Researcher: The surface this nanobody covers on the copper chaperone CopZ, from Actinomycetes, is largely helical and rich in glutamate.

The target sequence is: MQKAGADAVAHPPPDHRPSTRGVEMATATYTVTGMTCEHCVASVKEEVGEIPGVTGVDVDLASGRLDVTSEGDVDRSAVESAVTEAGYQLS

The starting nanobody is: QLQLVESGGGLVQPGGSLRLSCEASGFDVIFRSMGWYRQAPGKQRELVAFIRISGRTEYADSVKGRFTISRDNAKNTVYLQMNSLRPEDTAIYYCATRDVDYYRAGGEFDYWGKGTPVTVSS

This is the structural model for those sequences.
């Protein structure tokens, strides 16, 4: 990463941005059952993270809590499918 | 530091077989999606095969039934078994991976090996 000066950020973002940028960030909380290890957590993160619009996935192994951060709403059915593909169940 | 080292490429006749290996260091292969890409001269790099953290596999249509991706977790290695090779399979084959944290939009792989060349020719 080359540094050119103190404040060398290339330029501000364009003034005309796509309409969906960060304006509708949402977080939904779910419970996943069947996870017993960190590999389980990684599998759930991967599958849920591939859902269109998802920008963040946080999973707590001990409680089964799944937090999905996204641009706009993400259907529960999409989350359920992703968790099932990972090998677990959405409650 | 992450490292992916491909091996097993070479010259093979049409109809032949090769097995490519990708030995990973700096992470365990079971905690990341692992993939094989290839790039022929003058062409864009394309996904060939992909193994997810869960173990599920996906293949490009052009290689289904001929190529098999697998992993050996004890050796921290991913394989691409290539059977019934054709001249159009000639390319540099790259092992690649991606981090599951926060980088889901677009599905981009964020680390690549140096590649191993495969030539399928009479």
């Amino acid at each position: 990463m080359q540094k050119a000066g103190a404040d060398a950020v290339a330029h501000p973002p364009p003034d005309h941005r796509p309409s969906t940028r960060g304006v509708e960030m949402a977080t939904a909380t779910y419970t996943v059952t069947g996870m017993t290890c960190e590999h389980c957590v990684a599998s759930v993160k991967e599958e849920v993270g591939e859902i269109p619009g998802v920008t963040g996935v946080d999973v707590d192994l001990a409680s089964g809590r799944l937090d999905v951060t996204s641009e706009g709403d993400v259907d529960r059915s999409a989350v359920e499918s992703a968790v099932t593909e990972a090998g677990y169940q959405l409650s | 530091q992450l490292q992916l080292v491909e091996s097993g490429g070479g010259l093979v006749q049409p109809g032949g077989s090769l097995r490519l290996s990708c030995e990973a260091s700096g992470f365990d292969v079971i905690f990341r999606s692992m993939g094989w890409y290839r790039q022929a001269p003058g062409k864009q790099r394309e996904l060939v095969a992909f193994i997810r953290i869960s173990g599920r596999t996906e293949y490009a249509d052009s290689v289904k039934g001929r190529f098999t991706i697998s992993r050996d977790n004890a050796k921290n290695t991913v394989y691409l078994q290539m059977n019934s090779l054709r001249p159009e399979d000639t390319a540099i084959y790259y092992c690649a991976t991606r981090d599951v944290d926060y980088y889901r939009a677009g599905g981009e792989f964020d680390y690549w090996g140096k590649g191993t060349p495969v030539t399928v020719s009479s």

Modeller: These binding effects are model predictions, and experiments might show something different. Numbering runs sequentially along each chain, not by an antibody scheme.

Researcher: What do Ser33His in CDR1 and Arg52Asn in CDR2 do?

Modeller: Ser33 hydrogen-bonds to target Glu46, and Arg52 forms salt bridges with target Glu47 and Glu50. Computed binding goes down, and the variant has no reliable placement. Removing a positive charge beside two glutamates is a plausible cause, though the bulkier histidine may contribute.

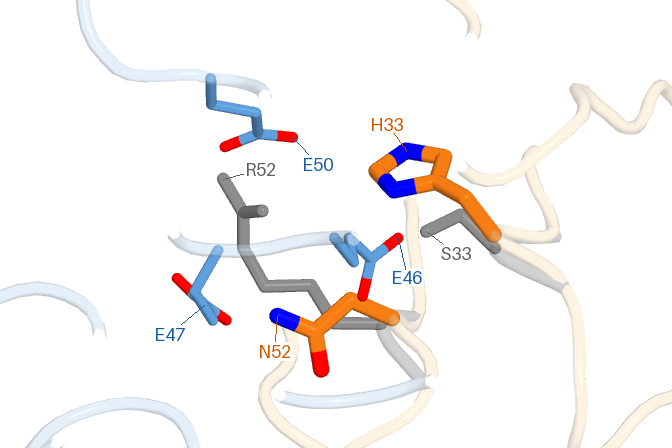
Ser33His and Arg52Asn overlaid on the earlier pose near target Glu46, Glu47 and Glu50, with old side chains gray, new ones orange and target residues blue. Dashes in these pictures mark polar contacts in a single prediction; the text follows the consensus of the predictions, so the two can differ.

Researcher: What about Ile30Leu in CDR1 with Asp101Trp in CDR3?

Modeller: Ile30 rests against target His39 and makes a backbone hydrogen bond to it, while Asp101 pairs with target Lys45. Computed binding stays about level, so neither mutation is kept. Leucine preserves both contacts, tryptophan meets target Val57, and a shifted pose brings binder Phe31 against target Ala42. The added packing may offset the lost salt bridge.

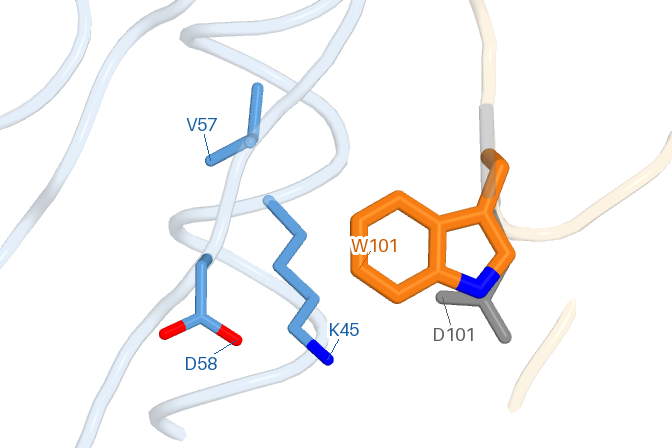
Asp101Trp with target Lys45, Val57 and Asp58.

Researcher: And Arg98Gly with Ala105Pro, both in CDR3?

Modeller: Arg98 bridges target Glu46 and Glu50, whereas Ala105 has no lasting contact. This pair lowers computed binding and leaves the pose uncertain. Glycine cannot make those salt bridges, and either mutation could reshape the loop.

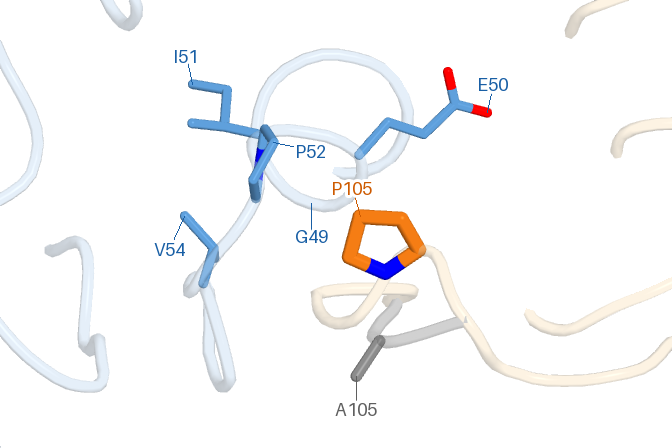
Ala105Pro overlaid on the earlier pose near target Gly49, Glu50 and Pro52.

Researcher: How do Arg32Tyr and Asp101Arg fare?

Modeller: Arg32, in CDR1, has no steady partner, and Asp101 pairs with target Lys45. Computed binding falls, with no dependable pose to inspect. Arginine at 101 may repel that lysine, but the tyrosine's effect cannot be separated.

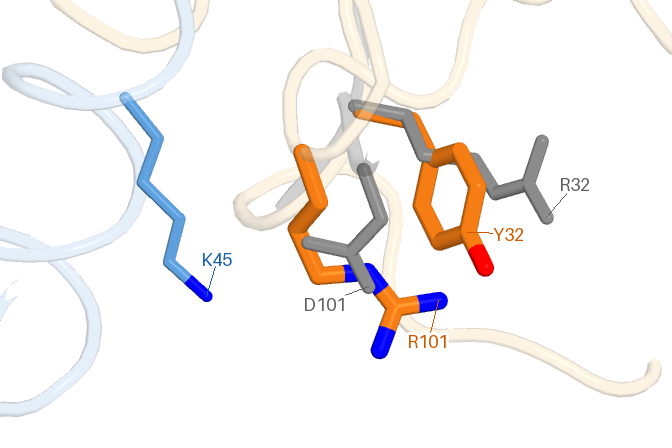
Arg32Tyr and Asp101Arg overlaid on the earlier pose, with target Lys45.

Researcher: What happens with Asp101Glu and Tyr102Phe?

Modeller: Asp101 has its salt bridge to target Lys45, while Tyr102 holds no consistent contact. Computed binding goes up, and this becomes the working design. In a shifted pose, Glu101 keeps the bridge and Phe102 lies against target Glu46, Gly49 and Glu50. Glycine leaves room for a ring to approach the helix, which may explain the gain, although glutamate's longer reach could also help.

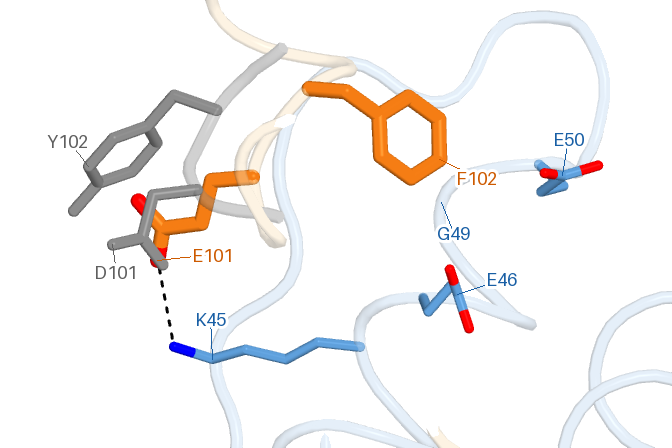
Asp101Glu and Tyr102Phe near target Lys45, Glu46, Gly49 and Glu50, with the old binder overlaid on the new pose.

Researcher: What about Ile53Leu and Arg56Pro in CDR2?

Modeller: Ile53 nestles among target His39, Ala42, Ser43 and Glu46, with backbone hydrogen bonds to His39 and Glu46. Arg56 bridges target Glu47 and Glu85 and leans on the latter. Computed binding drops sharply, and no clear pose emerges. Proline removes a charge and constrains the backbone, while leucine's different branching may fit less well.

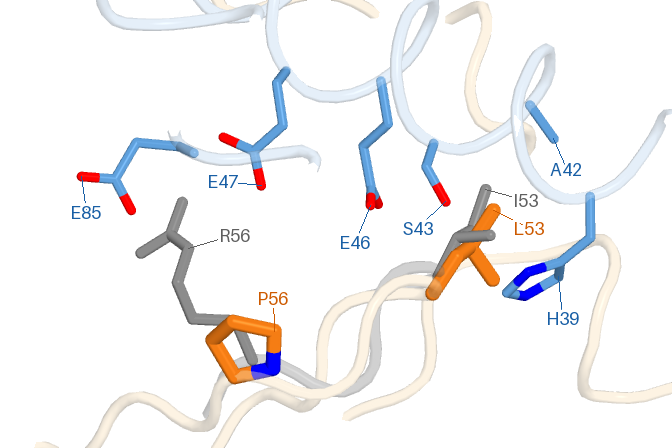
Ile53Leu and Arg56Pro overlaid on the earlier pose near target His39, Ala42, Glu46, Glu47 and Glu85.

Researcher: And Ser54Gly with Arg56His?

Modeller: Ser54 only brushes the target, around Ser43 and Glu46, while Arg56 holds its salt bridges. There is little change in computed binding, so the working design stands. The pose shifts, with Gly54 still marginal and His56 grazing target Glu85. The contacts do not explain why losing the bridges costs so little.

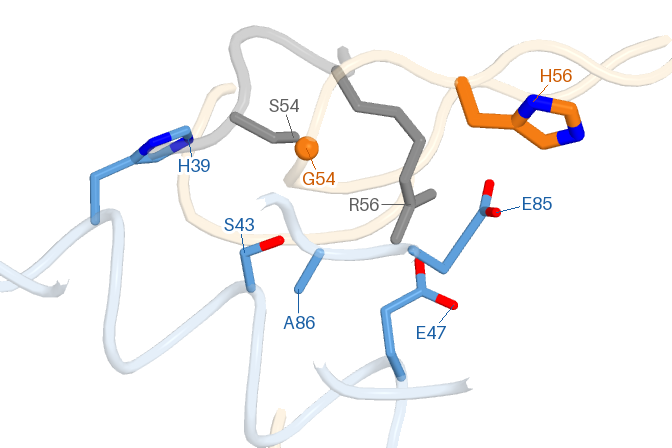
Ser54Gly and Arg56His with target Ser43, Glu47 and Glu85.

Researcher: What comes of Phe102Gly with Asp110Ala in CDR3?

Modeller: Phe102 covers target Glu46, Gly49 and Glu50, and Asp110 has no regular partner. Computed binding goes down. Gly102 merely skims target Glu50, and the pose moves. Binder Ala105 gains a backbone hydrogen bond with target Gly49, but binder Arg98, Glu101 and Tyr103 lose their holds on target Glu46, Lys45 and Thr55, respectively. The ring may help position the whole loop, though Asp110 could matter too.

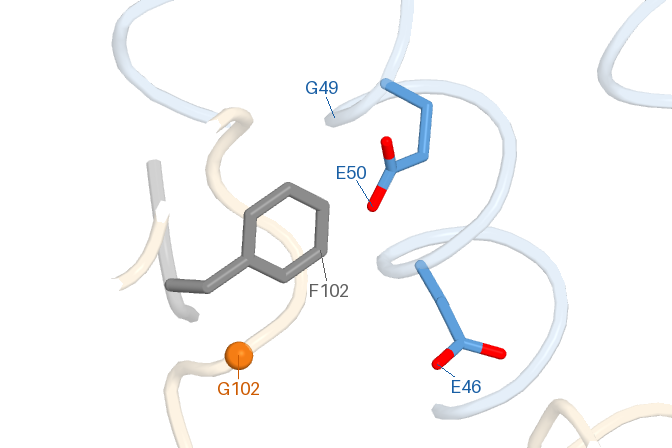
Phe102Gly with target Glu46, Gly49 and Glu50.

Researcher: How does the trial of Arg52Lys and Ser54Gly turn out?

Modeller: Arg52 lies against target Glu46 and bridges Glu47 and Glu50, while Ser54 makes only glancing contacts. Computed binding rises, and both mutations join the working design. The pose shifts, but Lys52 keeps the same partners and Gly54 remains peripheral. The loop may settle more comfortably, although the contacts single out neither mutation.

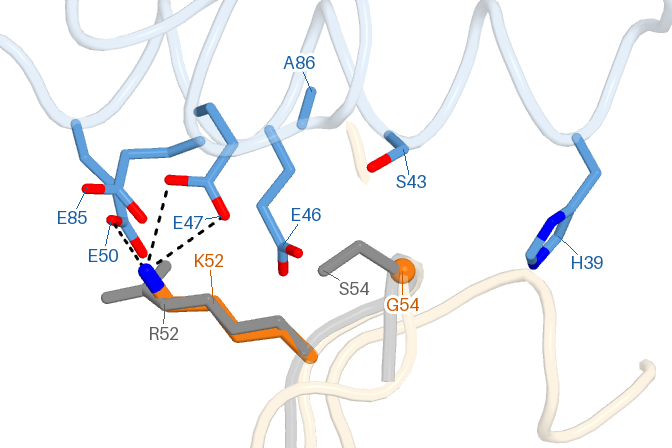
Arg52Lys and Ser54Gly with target Ser43, Glu46, Glu47 and Glu50.

Researcher: What about Ser33Ala with Ala105Ser?

Modeller: Ser33 hydrogen-bonds to target Glu46, and Ala105 has no stable contact. The pair sends computed binding up, and both are carried forward. Ala33 hardly reaches that glutamate, and Ser105 finds no steady partner. The hydrogen bond appears dispensable, but the contacts leave the gain unexplained.

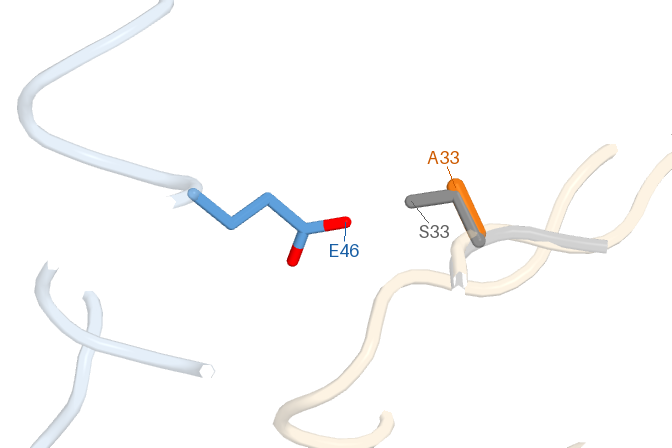
Ser33Ala with target Glu46.

Researcher: And Lys52Glu with Arg56Lys?

Modeller: Lys52 rests on target Glu46 and bridges Glu47 and Glu50, while Arg56 lies against target Glu85 in a salt bridge. Computed binding goes down steeply, and the binder cannot be placed with confidence. A negative charge among the target's glutamates probably causes repulsion, though the mutation at 56 may add to the loss.

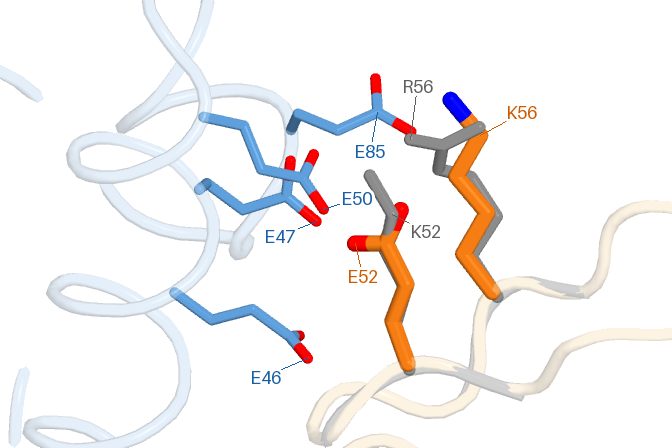
Lys52Glu and Arg56Lys overlaid on the earlier pose near target Glu46, Glu47, Glu50 and Glu85.

Researcher: What do Ile30Tyr and Phe31Ser do in CDR1?

Modeller: Both original residues press against target His39, and Phe31 also covers target Glu38 and Ala42. Computed binding declines. Tyr30 retains only the backbone hydrogen bond to the histidine, and Ser31 makes no lasting contact. Lost packing at this end of the helix is the likely cost, and both mutations could share in it.

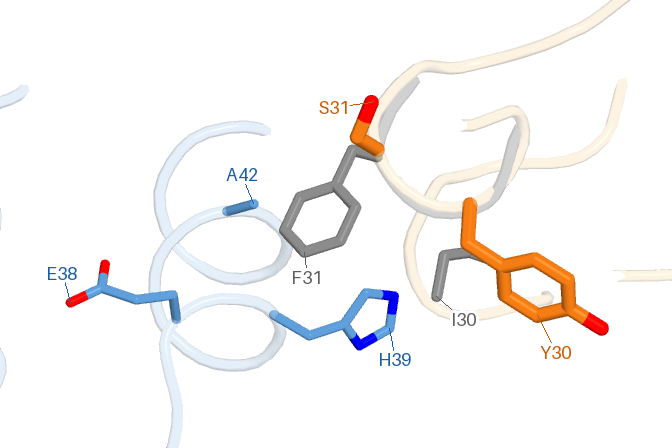
Ile30Tyr and Phe31Ser with target Glu38, His39 and Ala42.

Researcher: How about Phe102Met with Tyr103Asn?

Modeller: Phe102 sits on target Glu46, Gly49 and Glu50, and Tyr103 spans target Gly49 and the strand residues Thr55, Gly56 and Val57. The result is a large fall in computed binding. Met102 has no steady contact, and Asn103 only grazes target Gly49 and Glu50. As the pose shifts, binder Val100 meets target Glu46, but binder Arg98 loses its bridge there. Flat rings probably cover this glycine-containing surface better than flexible or small polar side chains.

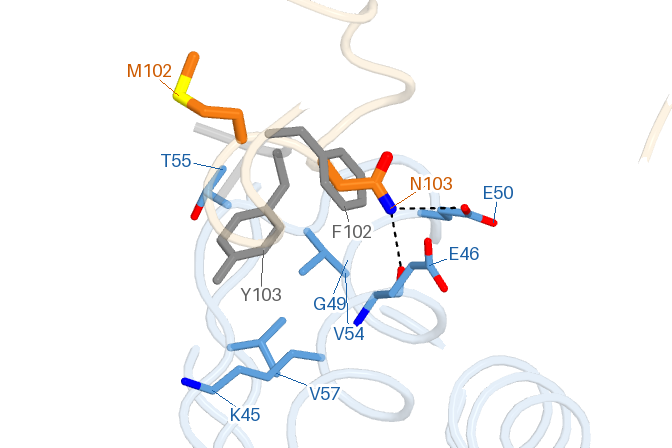
Phe102Met and Tyr103Asn with target Glu46, Gly49, Glu50, Thr55 and Val57.

Researcher: What follows from Ile30Trp and Arg104Gly?

Modeller: Ile30 contacts target His39, while Arg104, in CDR3, scarcely reaches target Thr55. Computed binding goes down. Trp30 keeps the histidine contacts and even adds a hydrogen bond, and Gly104 brushes target Val54. Elsewhere, packing is lost between binder Arg56 and target Glu85, and between binder Tyr103 and target Gly49. Those losses may outweigh the new bond.

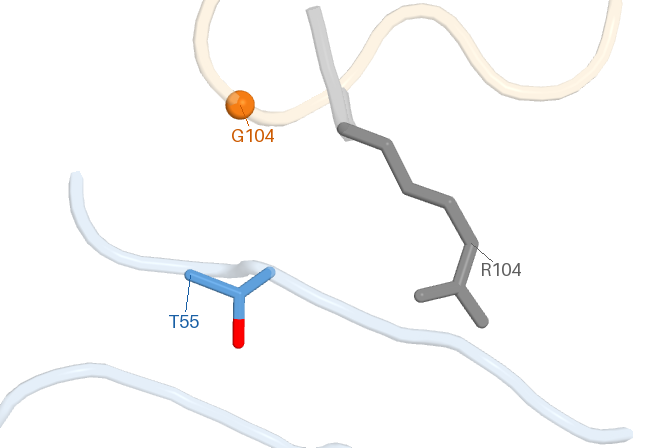
Arg104Gly with target Thr55.

Researcher: And Ile53Leu with Tyr103Trp?

Modeller: Ile53 fits among target His39, Ala42, Ser43 and Glu46, and Tyr103 covers target Gly49 and the strand. Computed binding falls a long way. Leu53 keeps the backbone hydrogen bonds but stops packing against target His39, while Trp103 retains tyrosine's partners and adds target Lys45. Such modest changes hardly explain the size of the drop. Both trials containing Ile53Leu fare badly, suggesting that isoleucine's shape matters, but neither isolates it.

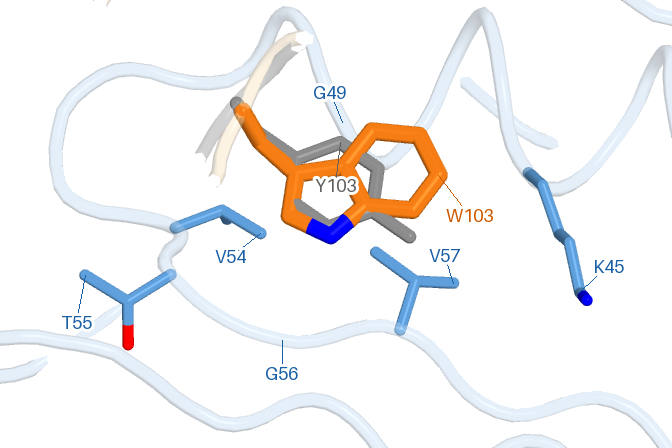
Tyr103Trp with target Lys45, Gly49, Thr55, Gly56 and Val57.

Researcher: What about Lys52Arg with Phe102Tyr?

Modeller: Lys52 bridges target Glu47 and Glu50, and Phe102 lies over target Glu46, Gly49 and Glu50. Computed binding holds roughly steady, and neither mutation is adopted. Arg52 keeps the bridges, and Tyr102 hydrogen-bonds to the backbone of all three of phenylalanine's partners. Binder Glu101 regains a bridge to target Lys45 that the working design lacks, while binder Phe31 leaves target Ala42. These gains and losses may cancel.

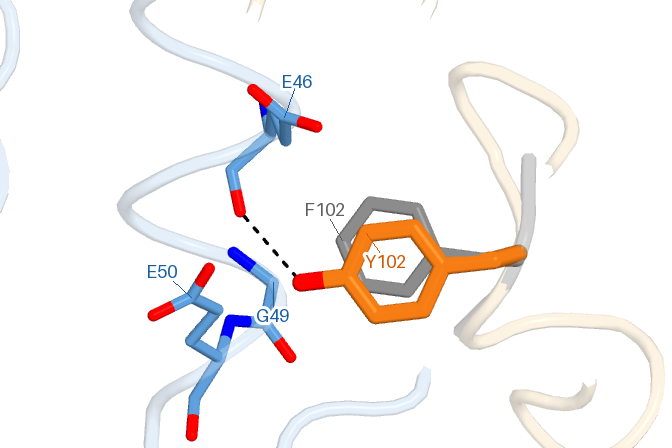
Phe102Tyr near target Glu46, Gly49 and Glu50, with the old binder overlaid on the new pose.

Researcher: How do Arg56Lys and Arg98His fare?

Modeller: Arg56 pairs with target Glu85, and Arg98 with target Glu46 and Glu50. Computed binding goes down by a wide margin. Lys56 preserves its contacts, but His98 has no stable partner, and the shifted pose takes binder Phe102 off target Glu46. Histidine, shorter and mostly uncharged, is the likelier cause, although Arg56Lys is never tested alone.

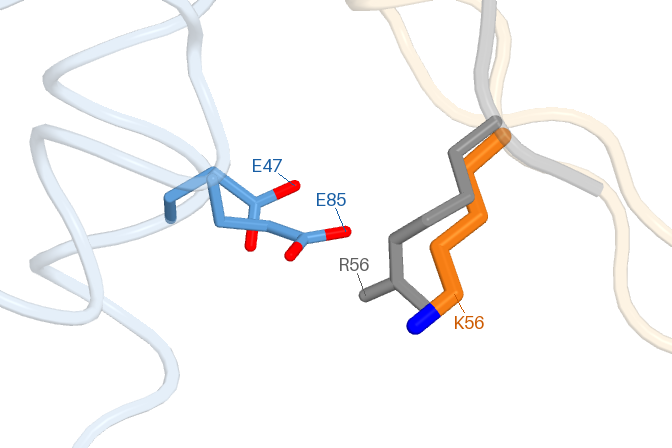
Arg56Lys with target Glu47 and Glu85.

Researcher: Which design comes out best overall?

Modeller: It is the working design carrying Ser33Ala, Arg52Lys, Ser54Gly, Asp101Glu, Tyr102Phe and Ala105Ser. Its computed binding is far above that of the starting nanobody, and its interface is predicted with moderate confidence.

Its sequence is: QLQLVESGGGLVQPGGSLRLSCEASGFDVIFRAMGWYRQAPGKQRELVAFIKIGGRTEYADSVKGRFTISRDNAKNTVYLQMNSLRPEDTAIYYCATRDVEFYRSGGEFDYWGKGTPVTVSS

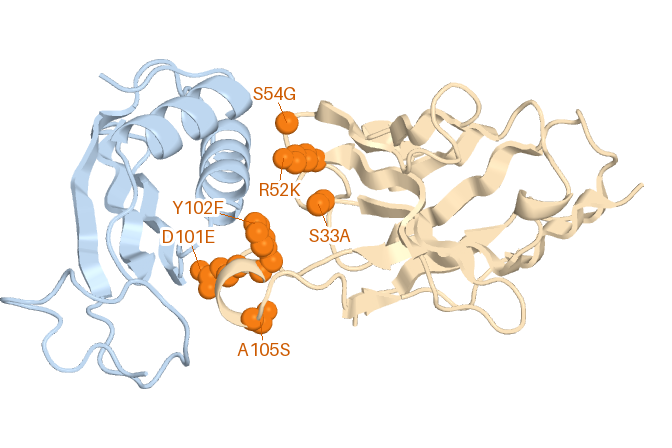
The whole final complex, with the target pale blue, the binder pale orange and side chains that differ from the start as orange spheres.

Researcher: What does this target want from a binder?

Modeller: The predictions favor positive side chains facing the target's glutamates: lysine or arginine at binder position 52 for Glu47 and Glu50, and arginine at 98 for Glu46 and Glu50. Binder Arg56 pairs with target Glu85, though histidine there is tolerated alongside Ser54Gly.

They also favor close packing around those charges. Binder Ile30 and Phe31 cover target His39, with leucine apparently acceptable at 30, and binder Ile53 sits against the helix. Aromatic rings suit binder positions 102 and 103, with phenylalanine or tyrosine over target Gly49 and tyrosine reaching the strand. Small residues at binder positions 33 and 54 accompany gains, without a clear explanation from the contacts.

Because the mutations come in pairs, the cautions are inferences. The predictions argue against removing the positive charge at 52 or 98, placing arginine at 101 near target Lys45, introducing leucine at 53 or proline at 56, and giving up the rings at 31, 102 or 103. Extra contacts from a larger side chain, such as tryptophan at 30 or 103, do not ensure that computed binding goes up.